User: How does this starting minibinder sit on its target, a phage tail assembly protein from Deefgea?
Target: MTEKTKQATDQVTEQVNKQTADDGGFLLPSGKRAKQIEPMGKHIKLARRAQAGGADYLFAMIAQITKIDGKGIVAEELDEFTAVDVNSLIEVTLGKL
Starting design: MSDAEELLEVLRKEAPSFAKVFKPKMEAFIRSGKYEKILVTLEYIYESYGKNNDDPKERKKLEKEYKKVKKKFKKILKRIKKRAKQ

The predicted pose of the binder on its target:
């Protein structure tokens, strides 16, 4: 169990690192594939306006720059993600701001 | 058809790809009378949900739906705003 678990973990870690370095992609702790684009000023402005519509500012930033499994999301979908996934997305997103 | 029903029908007909994610928010705005939030929320959903797709054919389809529904929403919402002032 320990040896096979380490080997599987190492393979997942290597794949995540390669995707992050090459195309902005990475695996969330749940195994979802996240990929981010570079945040631009237009995303900040629209997130502030979306906040007026009831969206959380940081979640609106995440949703604008992040694909999950090749598809876009809205801020409210993050409410149903695990806390560890959301914390990972927050950490990576803040690193680009 | 009421203005609320017209907005929801336009969403369903012109932009079905957005309906699942946008319909609950639009219904909440309608219930609370916050019609002014519909367009900014649509723009945000397009920027996130519509633009972030790996398939270029799907992105183009979503862009077309967005432009169609935005145009019709603007027309309906302008009418609603004008009537509210009268």
């Amino acid at each position: 169990m320990t040896e096979k678990t380490k080997q599987a973990t190492d393979q997942v870690t290597e794949q995540v690192n390669k995707q992050t370095a090459d195309d902005g992609g990475f695996l969330l702790p749940s195994g979802k594939r996240a990929k981010q684009i570079e945040p631009m000023g237009k995303h900040i402005k629209l997130a502030r306006r979306a906040q007026a519509g009831g969206a959380d500012y940081l979640f609106a930033m995440i949703a604008q720059i992040t694909k999950i499994d090749g598809k876009g999301i809205v801020a409210e979908e993050l409410d149903e993600f695990t806390a560890v996934d959301v914390n990972s997305l927050i950490e990576v997103t803040l690193g680009k701001l | 058809m009421s203005d609320a029903e017209e907005l929801l029908e336009v969403l369903r007909k012109e932009a079905p790809s957005f309906a699942k994610v946008f319909k609950p928010k639009m219904e909440a705005f309608i219930r609370s009378g916050k019609y002014e939030k519909i367009l900014v929320t649509l723009e945000y959903i397009y920027e996130s949900y519509g633009k972030n797709n790996d398939d270029p054919k799907e992105r183009k389809k979503l862009e077309k739906e967005y432009k169609k529904v935005k145009k019709k929403f603007k027309k309906i919402l302008k009418r609603i705003k004008k009537r509210a002032k009268q």

Expert: The binder's third helix lies across target L46, R49, A60, A63 and Q64. Its second helix reaches target V74 and E76, and a binder loop meets the target's G70–G72 loop. All structures and binding effects here are computed, not measured.

User: Real talk, is K25->F bad news for binding?

Expert: Yes, predicted binding suffers. Binder K25, in the second helix, forms a salt bridge with target E76. Phenylalanine has no charge to offer, which may be why the design finds no reliable pose.

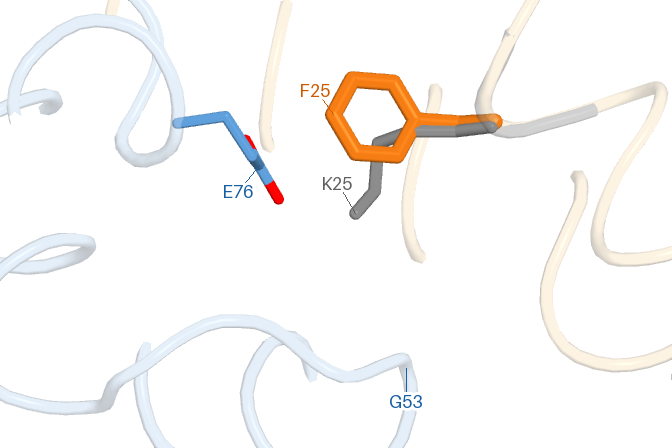
K25->F overlaid on the earlier pose near target G53 and E76, with the old side chain gray, the new one orange and target residues blue. Dashes in these pictures mark polar contacts in a single prediction; the description keeps to bonds found in a majority of the models.

User: Does V21->A/V40->E weaken the interaction?

Expert: Yes, the modelled interaction weakens. Binder V21 rests against target V74, and binder V40 against target R49. Alanine offers less surface and glutamate adds charge, but the placement becomes uncertain and neither edit can be singled out.

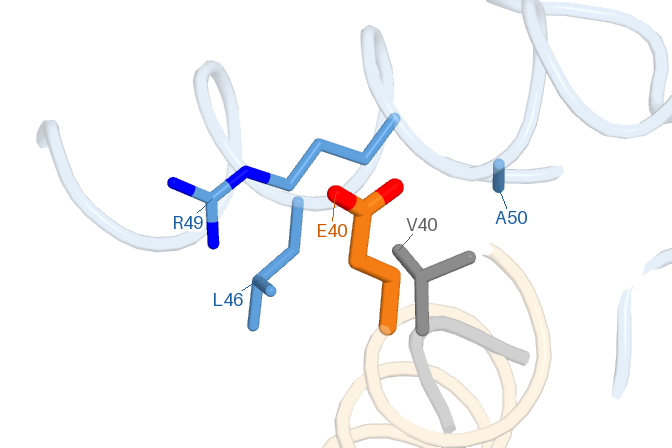
V40->E beside target L46, R49 and A50.

User: Verdict on N52->W/D54->Y?

Expert: Detrimental, by prediction. In the binder's loop, N52 hydrogen-bonds to the backbone of target A63 and Q64, while D54 pairs with target K67. The design has no dependable pose, plausibly because bulky aromatics cannot reproduce these polar links.

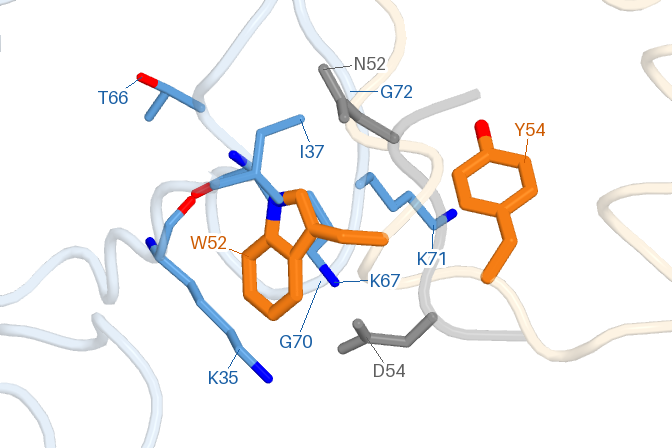
N52->W/D54->Y overlaid on the earlier pose near target K67 and G70–G72.

User: Is E43->K bad news for binding?

Expert: Yes, binding is expected to suffer. Binder E43, in the third helix, touches target L46 and forms a salt bridge with target R49. Lysine probably turns attraction into repulsion, and no clear arrangement emerges.

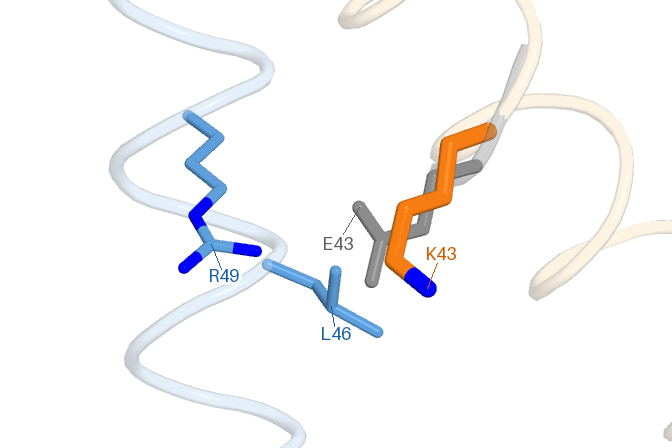
E43->K beside target L46 and R49.

User: Does Y49->F weaken the interaction?

Expert: Yes, in the prediction it does. Binder Y49, in the third helix, lies against target G72, I73 and V74. Removing just its hydroxyl leaves the pose uncertain. The contacts don't explain this, as they show no hydrogen bond there.

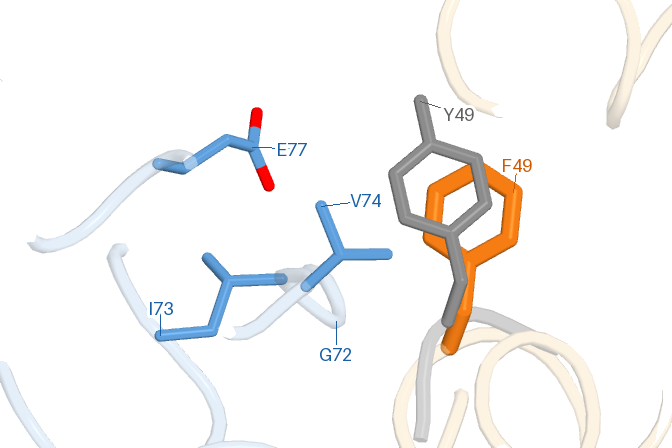
Y49->F overlaid on the earlier pose near target G72, I73, V74 and E77.

User: Verdict on K25->L?

Expert: Predicted to be detrimental, with no settled pose. Like phenylalanine, leucine cannot form the salt bridge with target E76, suggesting that this position needs its charge.

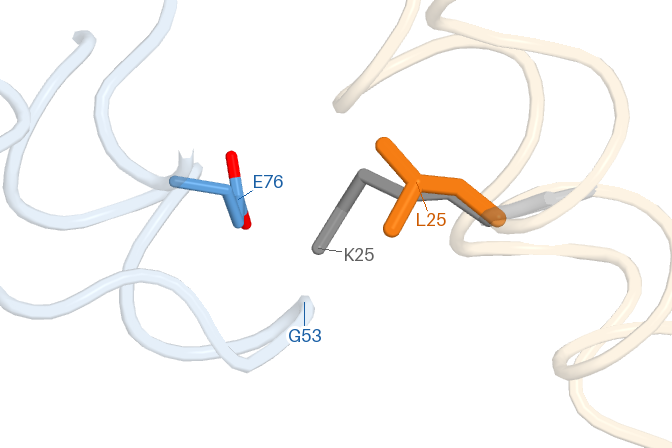
K25->L overlaid on the earlier pose near target G53 and E76.

User: Real talk, is S48->H bad news?

Expert: Yes, computed binding suffers. Binder S48, in the third helix, nestles against target A63 and Q64 and hydrogen-bonds to the backbone of target I73. Histidine may be too large for that space, though its placement is unresolved.

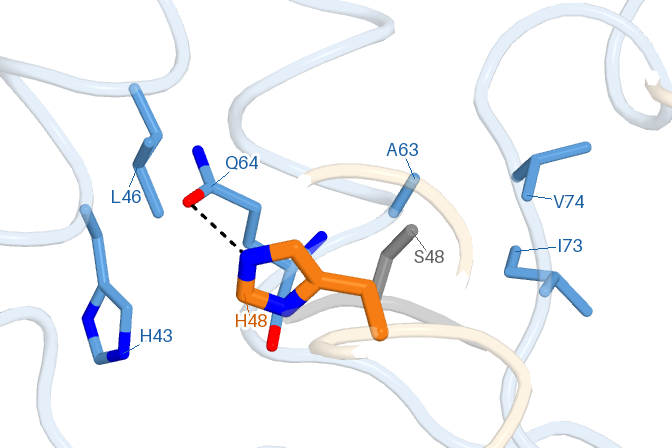
S48->H among target A63, Q64, I73 and V74.

User: Does Y49->L weaken the interaction?

Expert: Yes, the predicted interaction weakens, and the pose is unreliable. Leucine, like phenylalanine, fails to replace tyrosine against target G72–V74, so hydrophobicity alone seems insufficient.

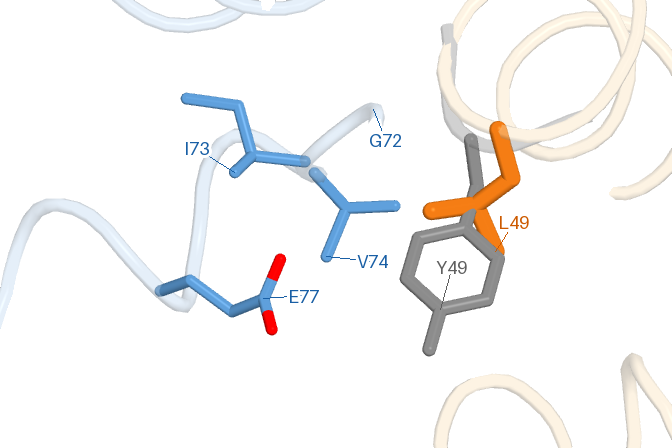
Y49->L beside target G72, I73, V74 and E77.

User: Verdict on K37->F?

Expert: Beneficial, by prediction. Binder K37, in the third helix, touches target A52 and G53 and hydrogen-bonds to the A52 backbone. Phenylalanine loses that bond but still covers both residues. Their small, uncharged surface probably suits a flat ring better than a flexible, charged chain. This design becomes the parent sequence.

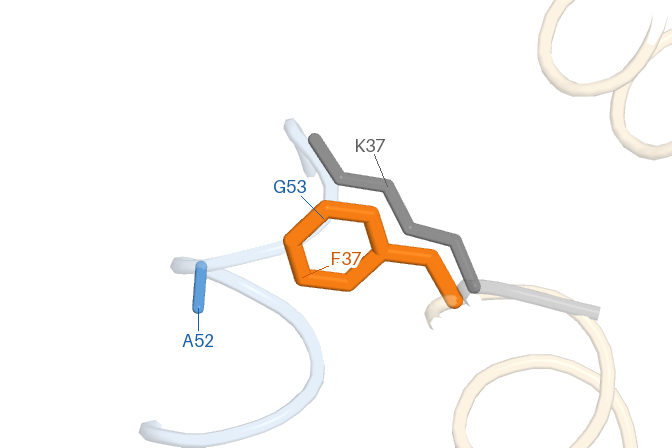
K37->F against target A52 and G53.

User: Is K25->R bad news for binding?

Expert: No, the prediction is neutral. Arginine keeps the salt bridge with target E76, adds packing against it and hydrogen-bonds to the backbone of target G53. Retaining the charge appears to be what matters, as the extra contacts bring no clear gain. The parent sequence keeps K25.

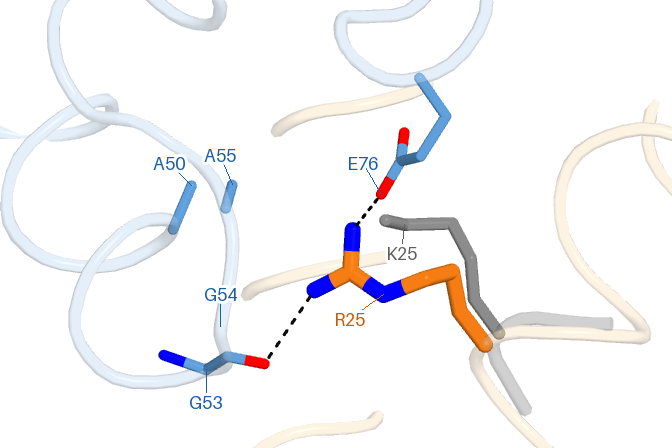
K25->R near target G53 and E76.

User: Does Y44->L weaken the interaction?

Expert: No, the modelled interaction tightens. Binder Y44, in the third helix, contacts target L46, A50, A60, A63 and Q64, and hydrogen-bonds to the backbone of target A75. Leucine keeps only L46, A60 and Q64. Binder E47 also loses a salt bridge it makes with target K42 in the parent sequence, and binder S48 stops touching Q64. These losses don't explain the gain, but a compact nonpolar side chain may fit this largely hydrophobic patch more comfortably. L44 joins F37 in the parent sequence.

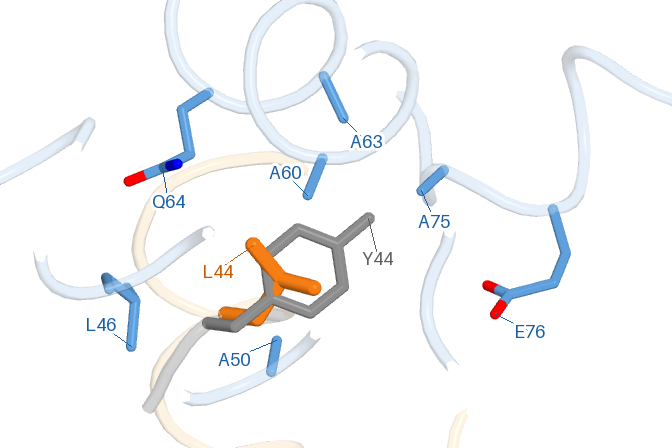
Y44->L among target L46, A50, A60, A63 and Q64.

User: Verdict on P24->K/K25->R?

Expert: Predicted to be beneficial. Binder position 24 makes no lasting target contact before or after, and R25 touches and pairs with target E76 just as K25 does. Replacing proline may steady the second helix. However, K25->R alone is neutral only as judged on an earlier parent sequence, so neither edit can take the credit. Both carry forward.

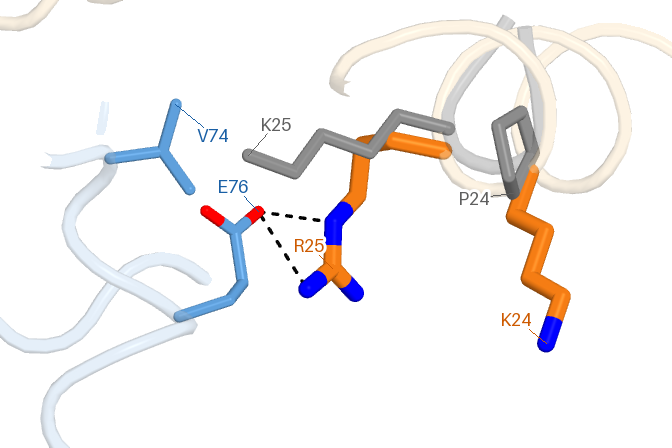
P24->K/K25->R near target V74 and E76.

User: Real talk, is S48->D bad news?

Expert: Yes, predicted binding suffers badly. Serine sits against target A63 and bonds to the backbone of target I73. Aspartate yields no trustworthy pose, perhaps because it forces a larger, charged group into a confined spot.

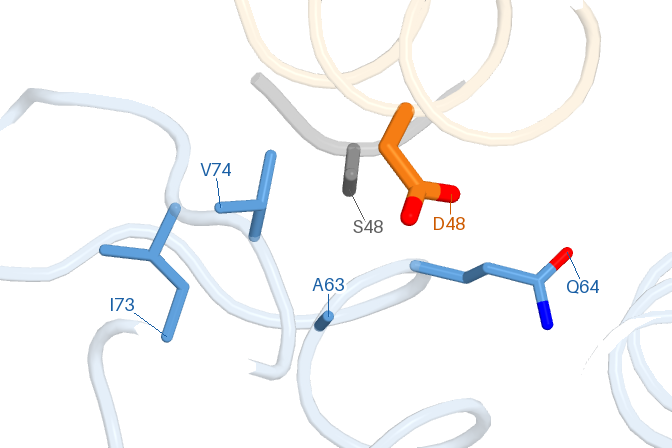
S48->D among target A63, Q64, I73 and V74.

User: Does S48->M/Y49->S weaken the interaction?

Expert: Yes, the computed interaction weakens sharply, with no well-defined pose. Methionine lacks the hydroxyl for bonding to target I73, and serine removes the ring resting on target V74. Either or both could be responsible.

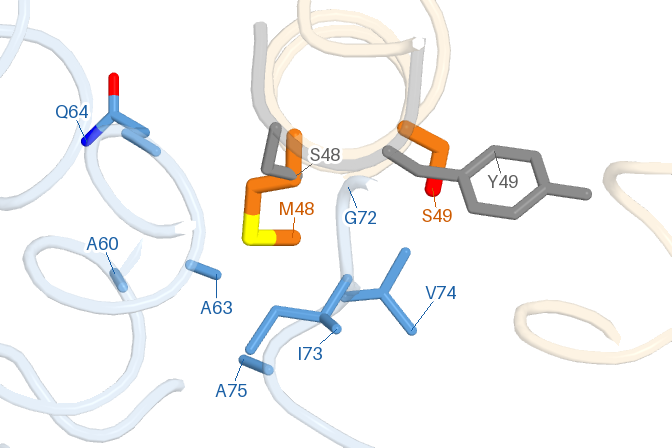
S48->M/Y49->S near target A63, Q64 and G72–V74.

User: Verdict on L44->E?

Expert: Strongly detrimental, by prediction. Glutamate still touches target L46 and picks up target A50, but trades packing on target A60 and Q64 for a backbone hydrogen bond to Q64. Binder F29, S48 and Y49 gain contacts, while binder V40 loses target A50 and binder N52 loses its bond to target A63. Burying a charge in this nonpolar patch likely outweighs the gains.

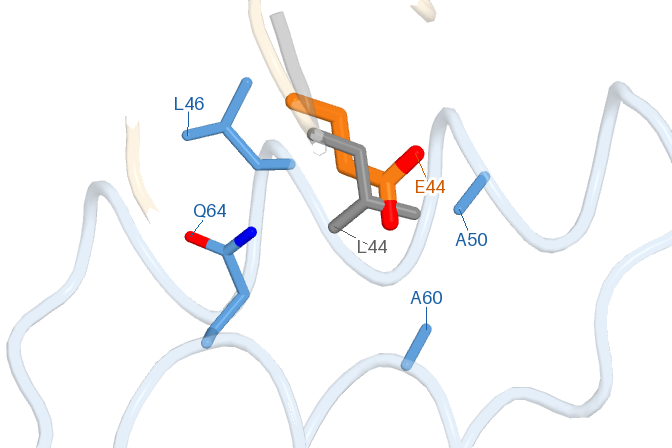
L44->E among target L46, A50, A60 and Q64.

User: Is N53->E bad news for binding?

Expert: Yes, binding is expected to suffer. Binder N53, in the loop, only grazes target K67, G70 and G72, and glutamate similarly brushes target G70, K71 and G72 without forming a salt bridge. Binder N52 gains a bond to the backbone of target T66, and binder D54 gains packing on target K67, so the contacts leave the decline unexplained. The parent sequence keeps N53.

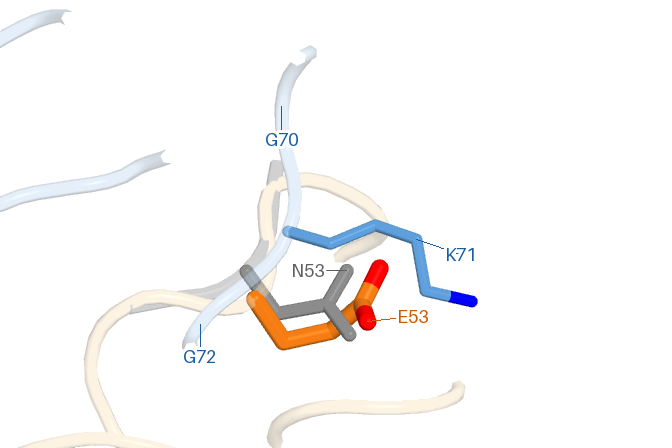
N53->E beside target G70, K71 and G72.

User: Which design is best overall?

Expert: The one carrying P24->K/K25->R/K37->F/Y44->L. Its predicted binding is far better than the starting design's, and its interface is modelled with confidence.
Final design: MSDAEELLEVLRKEAPSFAKVFKKRMEAFIRSGKYEFILVTLELIYESYGKNNDDPKERKKLEKEYKKVKKKFKKILKRIKKRAKQ

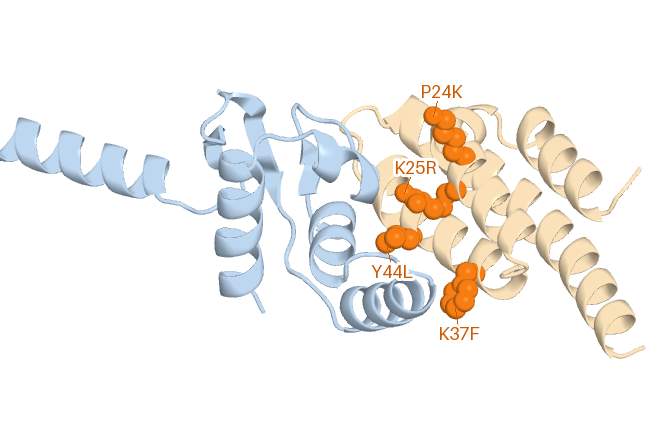
The final complex, with the target pale blue, the binder pale orange and side chains that differ from the start as orange spheres.

User: What does this target want from a binder?

Expert: The predictions favor a nonpolar centre with matched charges around it. On the binder, that means leucine at 44 against target L46, A60 and Q64, and phenylalanine at 37 over target A52 and G53. They favor small, polar S48 at the backbone of target I73, and Y49 on target V74.

Around these, they favor a positive residue at binder position 25 for target E76, and a negative one at 43 for target R49. Binder V21, V40, N52 and D54 look worth keeping, although they are only changed in pairs, and K24 is supported only alongside R25.

The predictions argue against hydrophobic residues at binder position 25, reversed charge at 43, glutamate at 44 or 53, larger side chains at 48, replacing Y49, and paired aromatics at 52 and 54. Here, a side chain's fit to its surroundings appears to matter more than how many contacts it makes.